# Fitting a minibinder to a Pseudomonas receiver domain

How can two helices cover a surface where leucines, valines and prolines lie beside lysine, arginine and glutamate? Nonpolar side chains benefit from leaving water, while charged groups need water or a polar partner. This is the problem posed by the target, a cyclic-phosphate processing receiver domain-containing protein from Pseudomonas.

Target sequence: MKVFLDDERPTPDGWIRAYWLDEVISLLLTGSVRLLSLDHDLGDDQRGTGYDVILWIEREVALNGFSPPTILIHSANPAAAQRMNAGVESVLRLVSESAKNLEVINERNGLWR

Starting minibinder, 80 residues: DEDEEIAEIFEIKFEEFLERAERNPDDPDLRSQARYLIIAGEAFIEFNRDDPKLTRRMARLLRRFRERLRRIERAARRAQ

The two are predicted to dock like this:
């Protein structure tokens, strides 16, 4: 599943359109999202922004071991895109740290024998 | 299958970025935006570690992307 979070731009062929933070979260919770492309500004900041999606993912990876999708940013706002990219980098670091810990545990337990 | 489509999407994104960078190599946002695309491609490799065909494909795309960016940067420096 490829999810496109935007309130204005045409949805690319073969993608699922989401308008709001809560819609993206519902889709992410299915476990079927492989690629997520995010705008920042969705027309009502009180309902959340694309940055809030990244914060939700980061929290779920850190607290619950959530497996994130690949994340792309398509915001035209340079400051917003920079903040969102920093958040994606943080998600990647969390995933990489979890993978290393699992490999060390498996090695110590001799699961490869 | 879907991950193969995602790799193709990255290839298109890399080419679109390179065209922008060639048109305006002095854009101050290019370095950060390029770094983001590289991080996203590296995340794809991490998430697909169990599929060496996909990870090798993305690694090649990232290598070509970095190489093309270095060529653009060198060309922009010579023009200064």
């Amino acid at each position: 599943m490829k999810v496109f979070l935007d309130d204005e731009r045409p949805t690319p062929d073969g993608w699922i359109r989401a308008y709001w933070l809560d819609e993206v979260i519902s889709l992410l919770l299915t476990g079927s999202v492989r690629l997520l492309s995010l705008d920042h500004d969705l027309g009502d900041d009180q309902r959340g922004t694309g940055y809030d999606v990244i914060l939700w993912i980061e929290r779920e990876v850190a607290l619950n071991g959530f497996s994130p999708p690949t994340i792309l940013i398509h915001s035209a706002n340079p400051a917003a895109a920079q903040r969102m990219n920093a958040g994606v980098e943080s998600v990647l670091r969390l995933v990489s740290e979890s993978a290393k810990n699992l490999e060390v545990i498996n090695e110590r337990n001799g699961l490869w024998r | 299958d879907e991950d193969e489509e995602i790799a193709e999407i990255f290839e298109i994104k890399f080419e679109e970025f390179l065209e922008r960078a060639e048109r305006n190599p002095d854009d101050p946002d290019l370095r950060s935006q390029a770094r983001y695309l590289i991080i996203a491609g590296e995340a794809f490799i991490e998430f697909n570690r169990d599929d060496p065909k996909l990870t090798r494909r993305m690694a090649r795309l990232l290598r070509r992307f970095r190489e093309r960016l270095r060529r653009i940067e060198r060309a922009a420096r010579r023009a200064q």

All structures and binding effects are computed rather than measured, with each design judged by a model's score for its interface.

At the start, the binder's first helix lies against target Met1, Lys2, Arg34 and Leu35. Its second follows the target helix bearing Asn85, Glu89 and Leu92, and both reach the target strand around Leu72.

## Step 1: N24H

Problem: What does histidine do in place of Asn24, in a binder loop?

Solution: The variant is about level with the start by the score and is not kept. Neither side chain touches the target consistently. Elsewhere, binder Glu46 and Asn48 lose their respective contacts with target Leu92 and Arg34, at no evident cost.

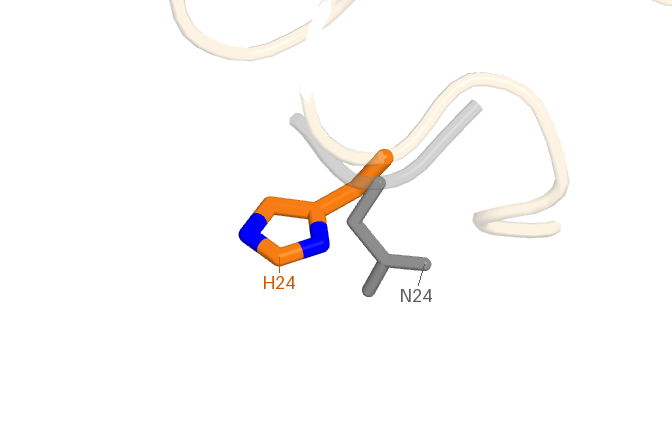
N24H, with the old side chain gray and the new one orange; target residues, otherwise blue, are too distant to draw. Only one of the repeated predictions is pictured each time, with dashes for its possible hydrogen bonds; the text goes by what most predictions agree on, which may be fewer bonds.

## Step 2: I39K

Problem: How does lysine compare with Ile39 in the binder's second helix?

Solution: It is far inferior by the score, so isoleucine stays. Ile39 rests against target Glu89, which might seem a natural partner for lysine, yet the variant cannot be placed reliably on the target. Losing the branched hydrocarbon may cost more than a charge pair could return.

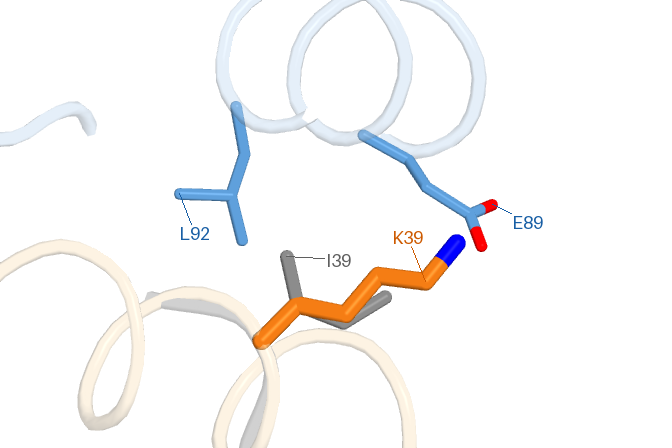
I39K laid onto the earlier pose, beside target Glu89 and Leu92.

## Step 3: F47L

Problem: What follows when binder Phe47, late in the second helix, becomes leucine?

Solution: The replacement is superior by the score and gives the best design so far. Phenylalanine touches target Pro68, Pro69, Thr70 and Val95, whereas leucine keeps only Pro68, and the binder shifts. Lost contacts alone do not explain the gain, but a smaller nonpolar group may let the helix settle more comfortably.

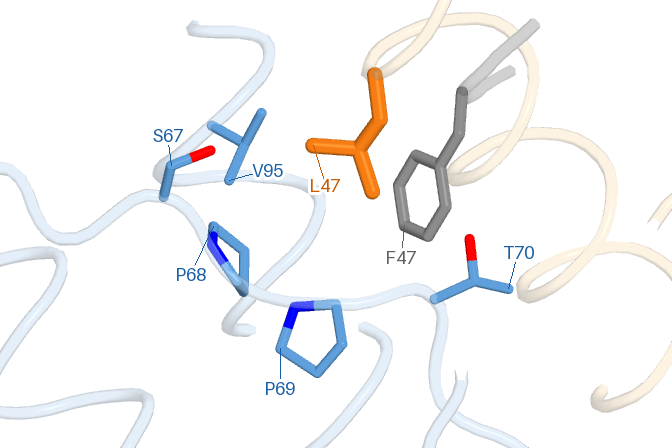
F47L with target Pro68, Pro69, Thr70 and Val95.

## Step 4: E2I and I39N

Problem: What happens when binder Glu2, in the first helix, becomes isoleucine and Ile39 becomes asparagine?

Solution: By the score, the pair is far inferior and is dropped. Glu2 hydrogen-bonds to the backbone of target Met1 and Lys2 and lies against Met1 and Arg34. An isoleucine side chain cannot form those bonds, and asparagine offers less hydrocarbon beside target Glu89. No dependable arrangement emerges, and either replacement could be responsible.

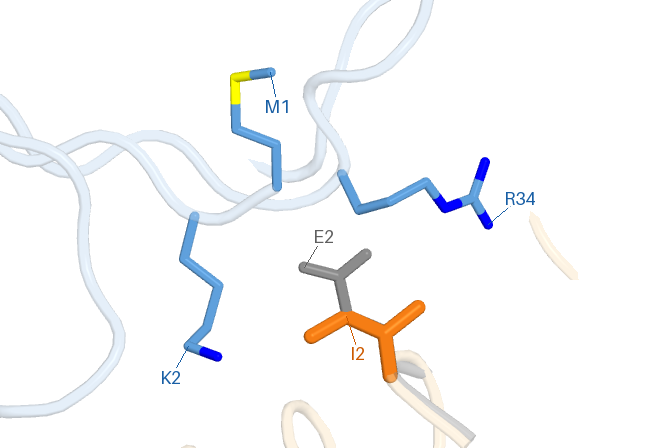
E2I laid onto the earlier pose, near target Met1, Lys2 and Arg34.

## Step 5: I6K

Problem: How does lysine fare in place of Ile6 in the binder's first helix?

Solution: It proves far inferior by the score and is discarded. Ile6 nestles against target Arg34 and Leu35, while the variant's placement is uncertain. A positive charge probably suits neither the arginine nor the nonpolar leucine.

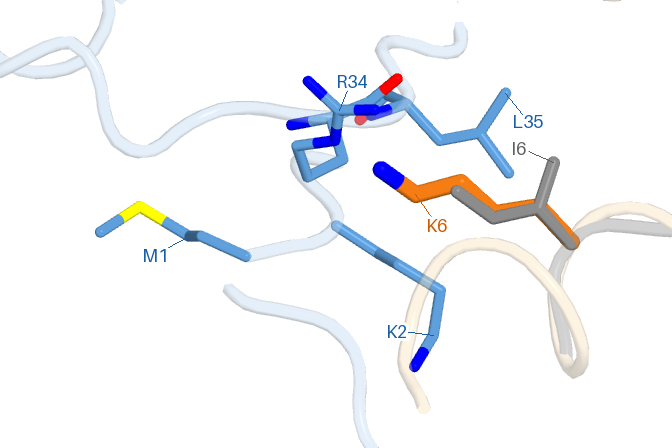
I6K laid onto the earlier pose, near target Arg34 and Leu35.

## Step 6: I6V

Problem: What if binder Ile6 becomes valine?

Solution: The score is essentially unchanged, and Ile6 remains. One carbon shorter, valine loses target Arg34 but still reaches Leu35, suggesting that nonpolar contact with the leucine matters more.

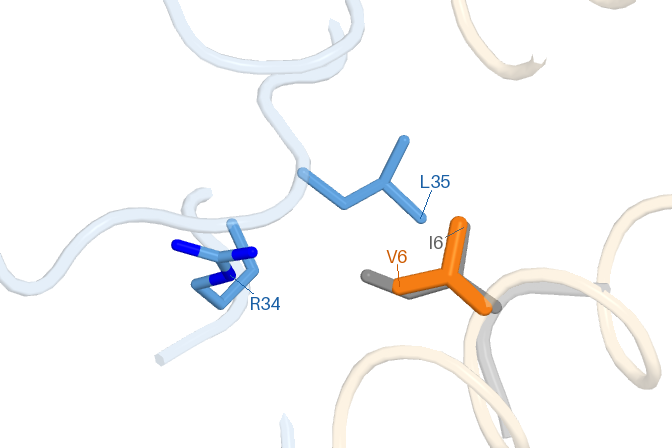
I6V beside target Arg34 and Leu35.

## Step 7: E2Y

Problem: What is the effect of tyrosine in place of binder Glu2?

Solution: This variant is far inferior by the score and is set aside. Glutamate's hydrogen bonds to the backbone of target Met1 and Lys2 give way to a complex too uncertain to interpret. The bulky ring may fit poorly there.

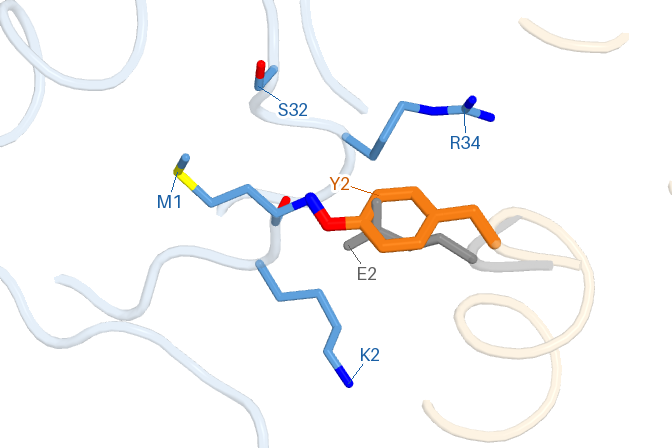
E2Y with target Met1, Lys2, Ser32 and Arg34.

## Step 8: E2R

Problem: How does the binder respond to arginine at the same position?

Solution: Arginine is also far inferior by the score, so Glu2 stays. Again the binder finds no convincing placement. Arginine cannot accept hydrogen bonds as glutamate does, and target Lys2 and Arg34 may repel it.

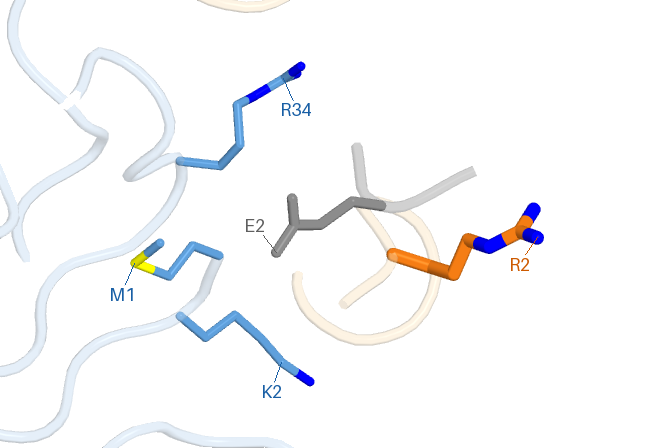
E2R laid onto the earlier pose, near target Met1, Lys2 and Arg34.

## Step 9: A43L

Problem: What happens when Ala43, in the binder's second helix, becomes leucine?

Solution: The result is far superior by the score, and A43L joins F47L in the best design so far. Alanine touches only target Leu92, while leucine also reaches Thr70 and Ile71. The binder shifts, bringing its Glu42 against target Leu92 and its Leu47 against target Pro69 and Val95. Leucine probably fills spare room between the target's helix and strand.

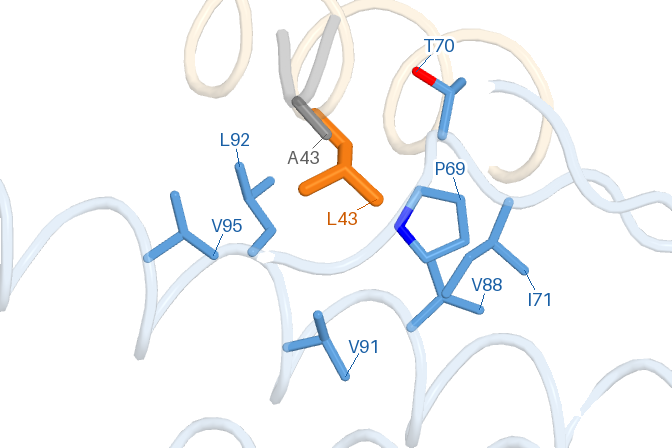
A43L among target residues including Thr70, Ile71 and Leu92.

## Step 10: E5D

Problem: Does it matter if Glu5, in the binder's first helix, is shortened to aspartate?

Solution: The two are comparable by the score, and Glu5 is retained. Its salt bridge to target Lys2 disappears and aspartate finds no lasting partner, so that bridge appears to contribute little.

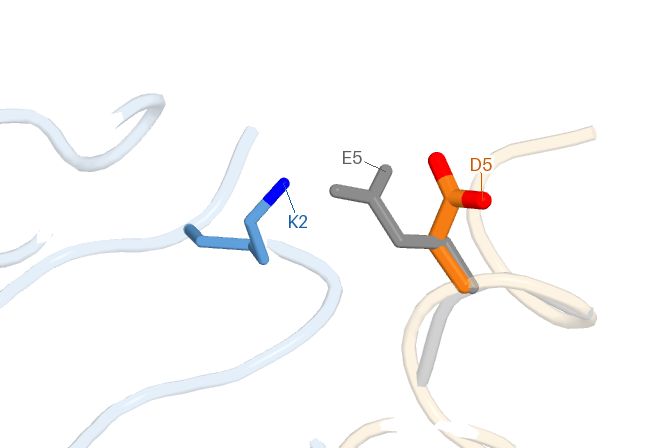
E5D beside target Lys2.

## Step 11: Y36H

Problem: How does histidine compare with Tyr36 in the binder's second helix?

Solution: Neither is clearly superior by the score, so tyrosine stays. Both rings touch target Ala81 and Asn85. Histidine adds a hydrogen bond to the Ala81 backbone, which may merely compensate for bonds to water that it gives up.

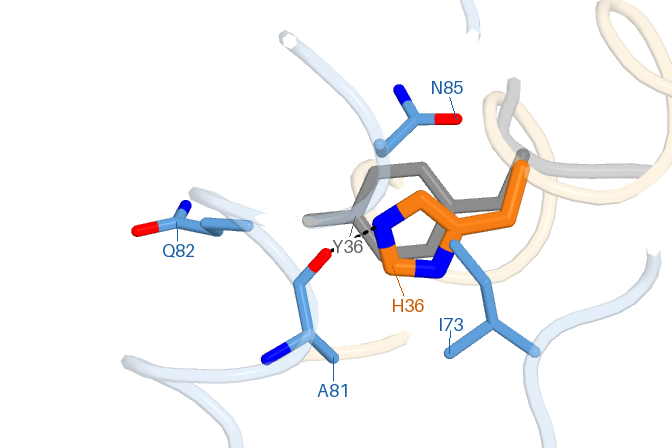
Y36H with target Ile73, Ala81, Gln82 and Asn85.

## Step 12: E42I

Problem: What does isoleucine do in place of Glu42 in the binder's second helix?

Solution: It roughly ties by the score and is not adopted. Both side chains lean on target Leu92, so this contact seems not to need a purely nonpolar partner.

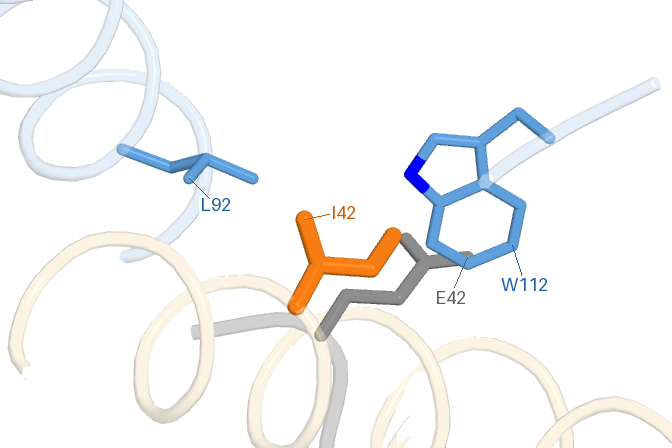
E42I with target Leu92 and Trp112.

## Step 13: Y36S and E46A

Problem: What follows when binder Tyr36 becomes serine and Glu46 becomes alanine, both in the second helix?

Solution: Together they are superior by the score and enter the best design so far. Ser36 exchanges the ring's contacts with target Ala81 and Asn85 for a hydrogen bond to Asn85. That asparagine also gains hydrogen bonds with binder Ser32 and contact with binder Arg35. Glu46 rests on target Leu92 and Ser96, whereas Ala46 only grazes them and Val95. The new polar network may explain the gain, but neither replacement is tested alone.

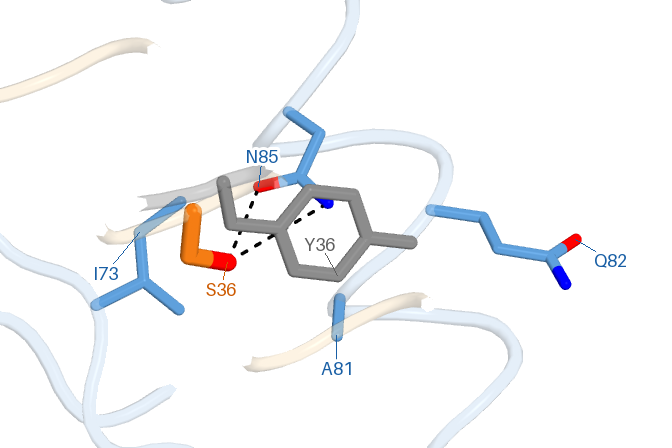
Y36S with target Ile73, Ala81, Gln82 and Asn85.

## Step 14: I39R

Problem: How does arginine fare in place of binder Ile39?

Solution: The score hardly moves, and Ile39 is kept. Isoleucine touches target Asn85, Val88 and Glu89. Arginine retains only Glu89 but forms a salt bridge with it, perhaps offsetting the loss. The contrast with lysine in step 2 could reflect either the side chain or the intervening replacements.

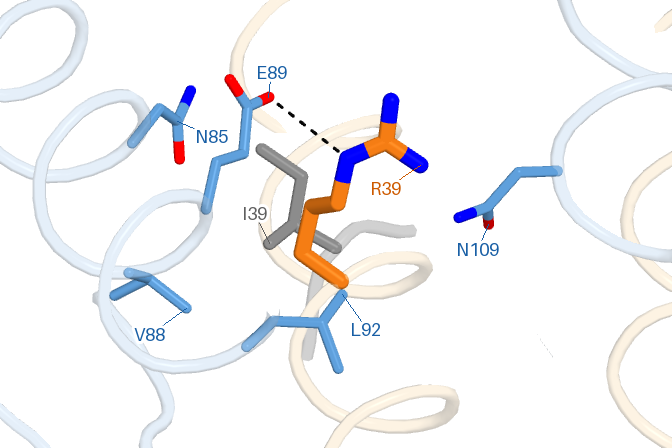
I39R near target Asn85, Val88, Glu89 and Leu92.

## Step 15: E2N and E42K

Problem: What happens when binder Glu2 becomes asparagine and Glu42 becomes lysine?

Solution: The pair is about equal by the score and is not carried forward. Asn2 loses glutamate's contacts with target Met1 and Arg34, but binder Asp1 now hydrogen-bonds to the Met1 backbone, possibly compensating. Lys42 touches target Leu92 as glutamate does.

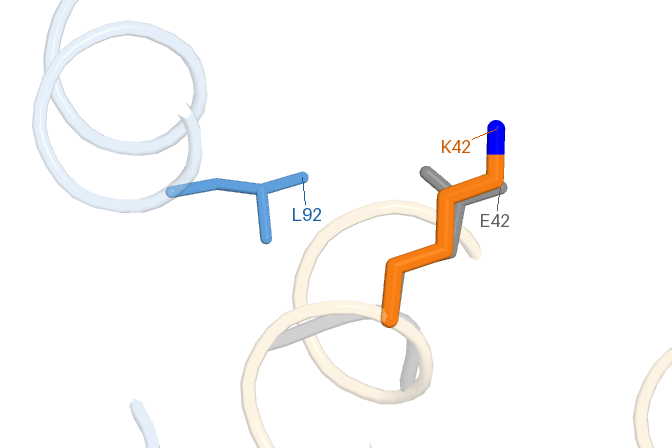
E42K beside target Leu92.

## Step 16: D29Q and S32A

Problem: What results from turning Asp29 into glutamine and Ser32 into alanine, early in the binder's second helix?

Solution: By the score there is little difference, and neither is kept. Asp29 only brushes target Pro78, while Gln29 touches target Ala76 and hydrogen-bonds to its backbone. Ala32 keeps the backbone hydrogen bond to target Asn85 but loses the one from serine's hydroxyl. The effects may cancel, or both may be small.

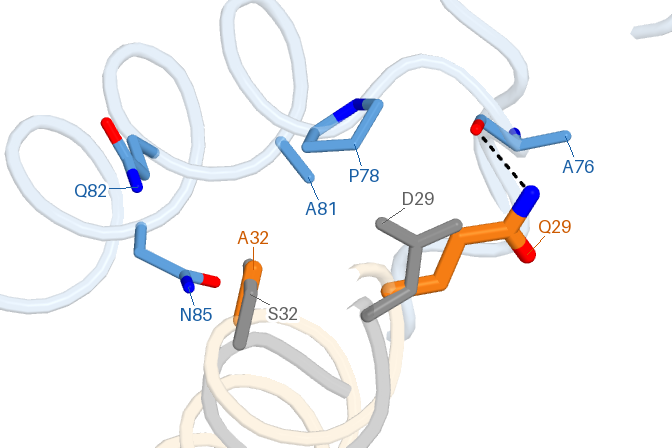
S32A and D29Q near target Ala76, Pro78 and Asn85.

## The resulting design

The overall best design comes from step 13 and carries Y36S, A43L, E46A and F47L. It is far superior to the start by the score, and its interface is predicted with confidence.

Final sequence: DEDEEIAEIFEIKFEEFLERAERNPDDPDLRSQARSLIIAGELFIALNRDDPKLTRRMARLLRRFRERLRRIERAARRAQ

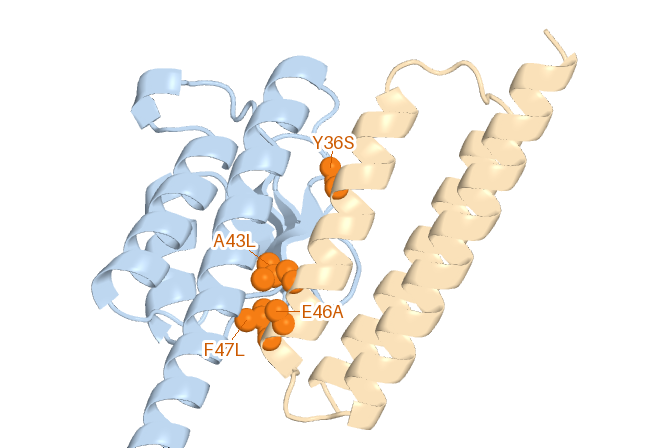
The final complex, with the target pale blue, the binder pale orange and side chains that differ from the start as orange spheres.

## What this target wants from a binder

The predictions favor an aliphatic core. Binder Leu43 spans target Thr70, Ile71 and Leu92, Leu47 meets target Pro68, Pro69 and Val95, and isoleucine or valine at position 6 covers target Leu35. Isoleucine suits binder position 39, although arginine is tolerated in the final design.

Around that core, they favor Glu2 beside target Met1, and Ser36 bonded to target Asn85 in combination with Ala46. Binder position 5 accepts either acid, and position 42 accepts charged or nonpolar side chains.

The predictions argue against lysine at binder positions 6 and 39 and tyrosine or arginine at 2, at least in the earlier designs where these are tried. Size is best judged site by site, since leucine is preferred to the smaller alanine at 43 and to the larger phenylalanine at 47.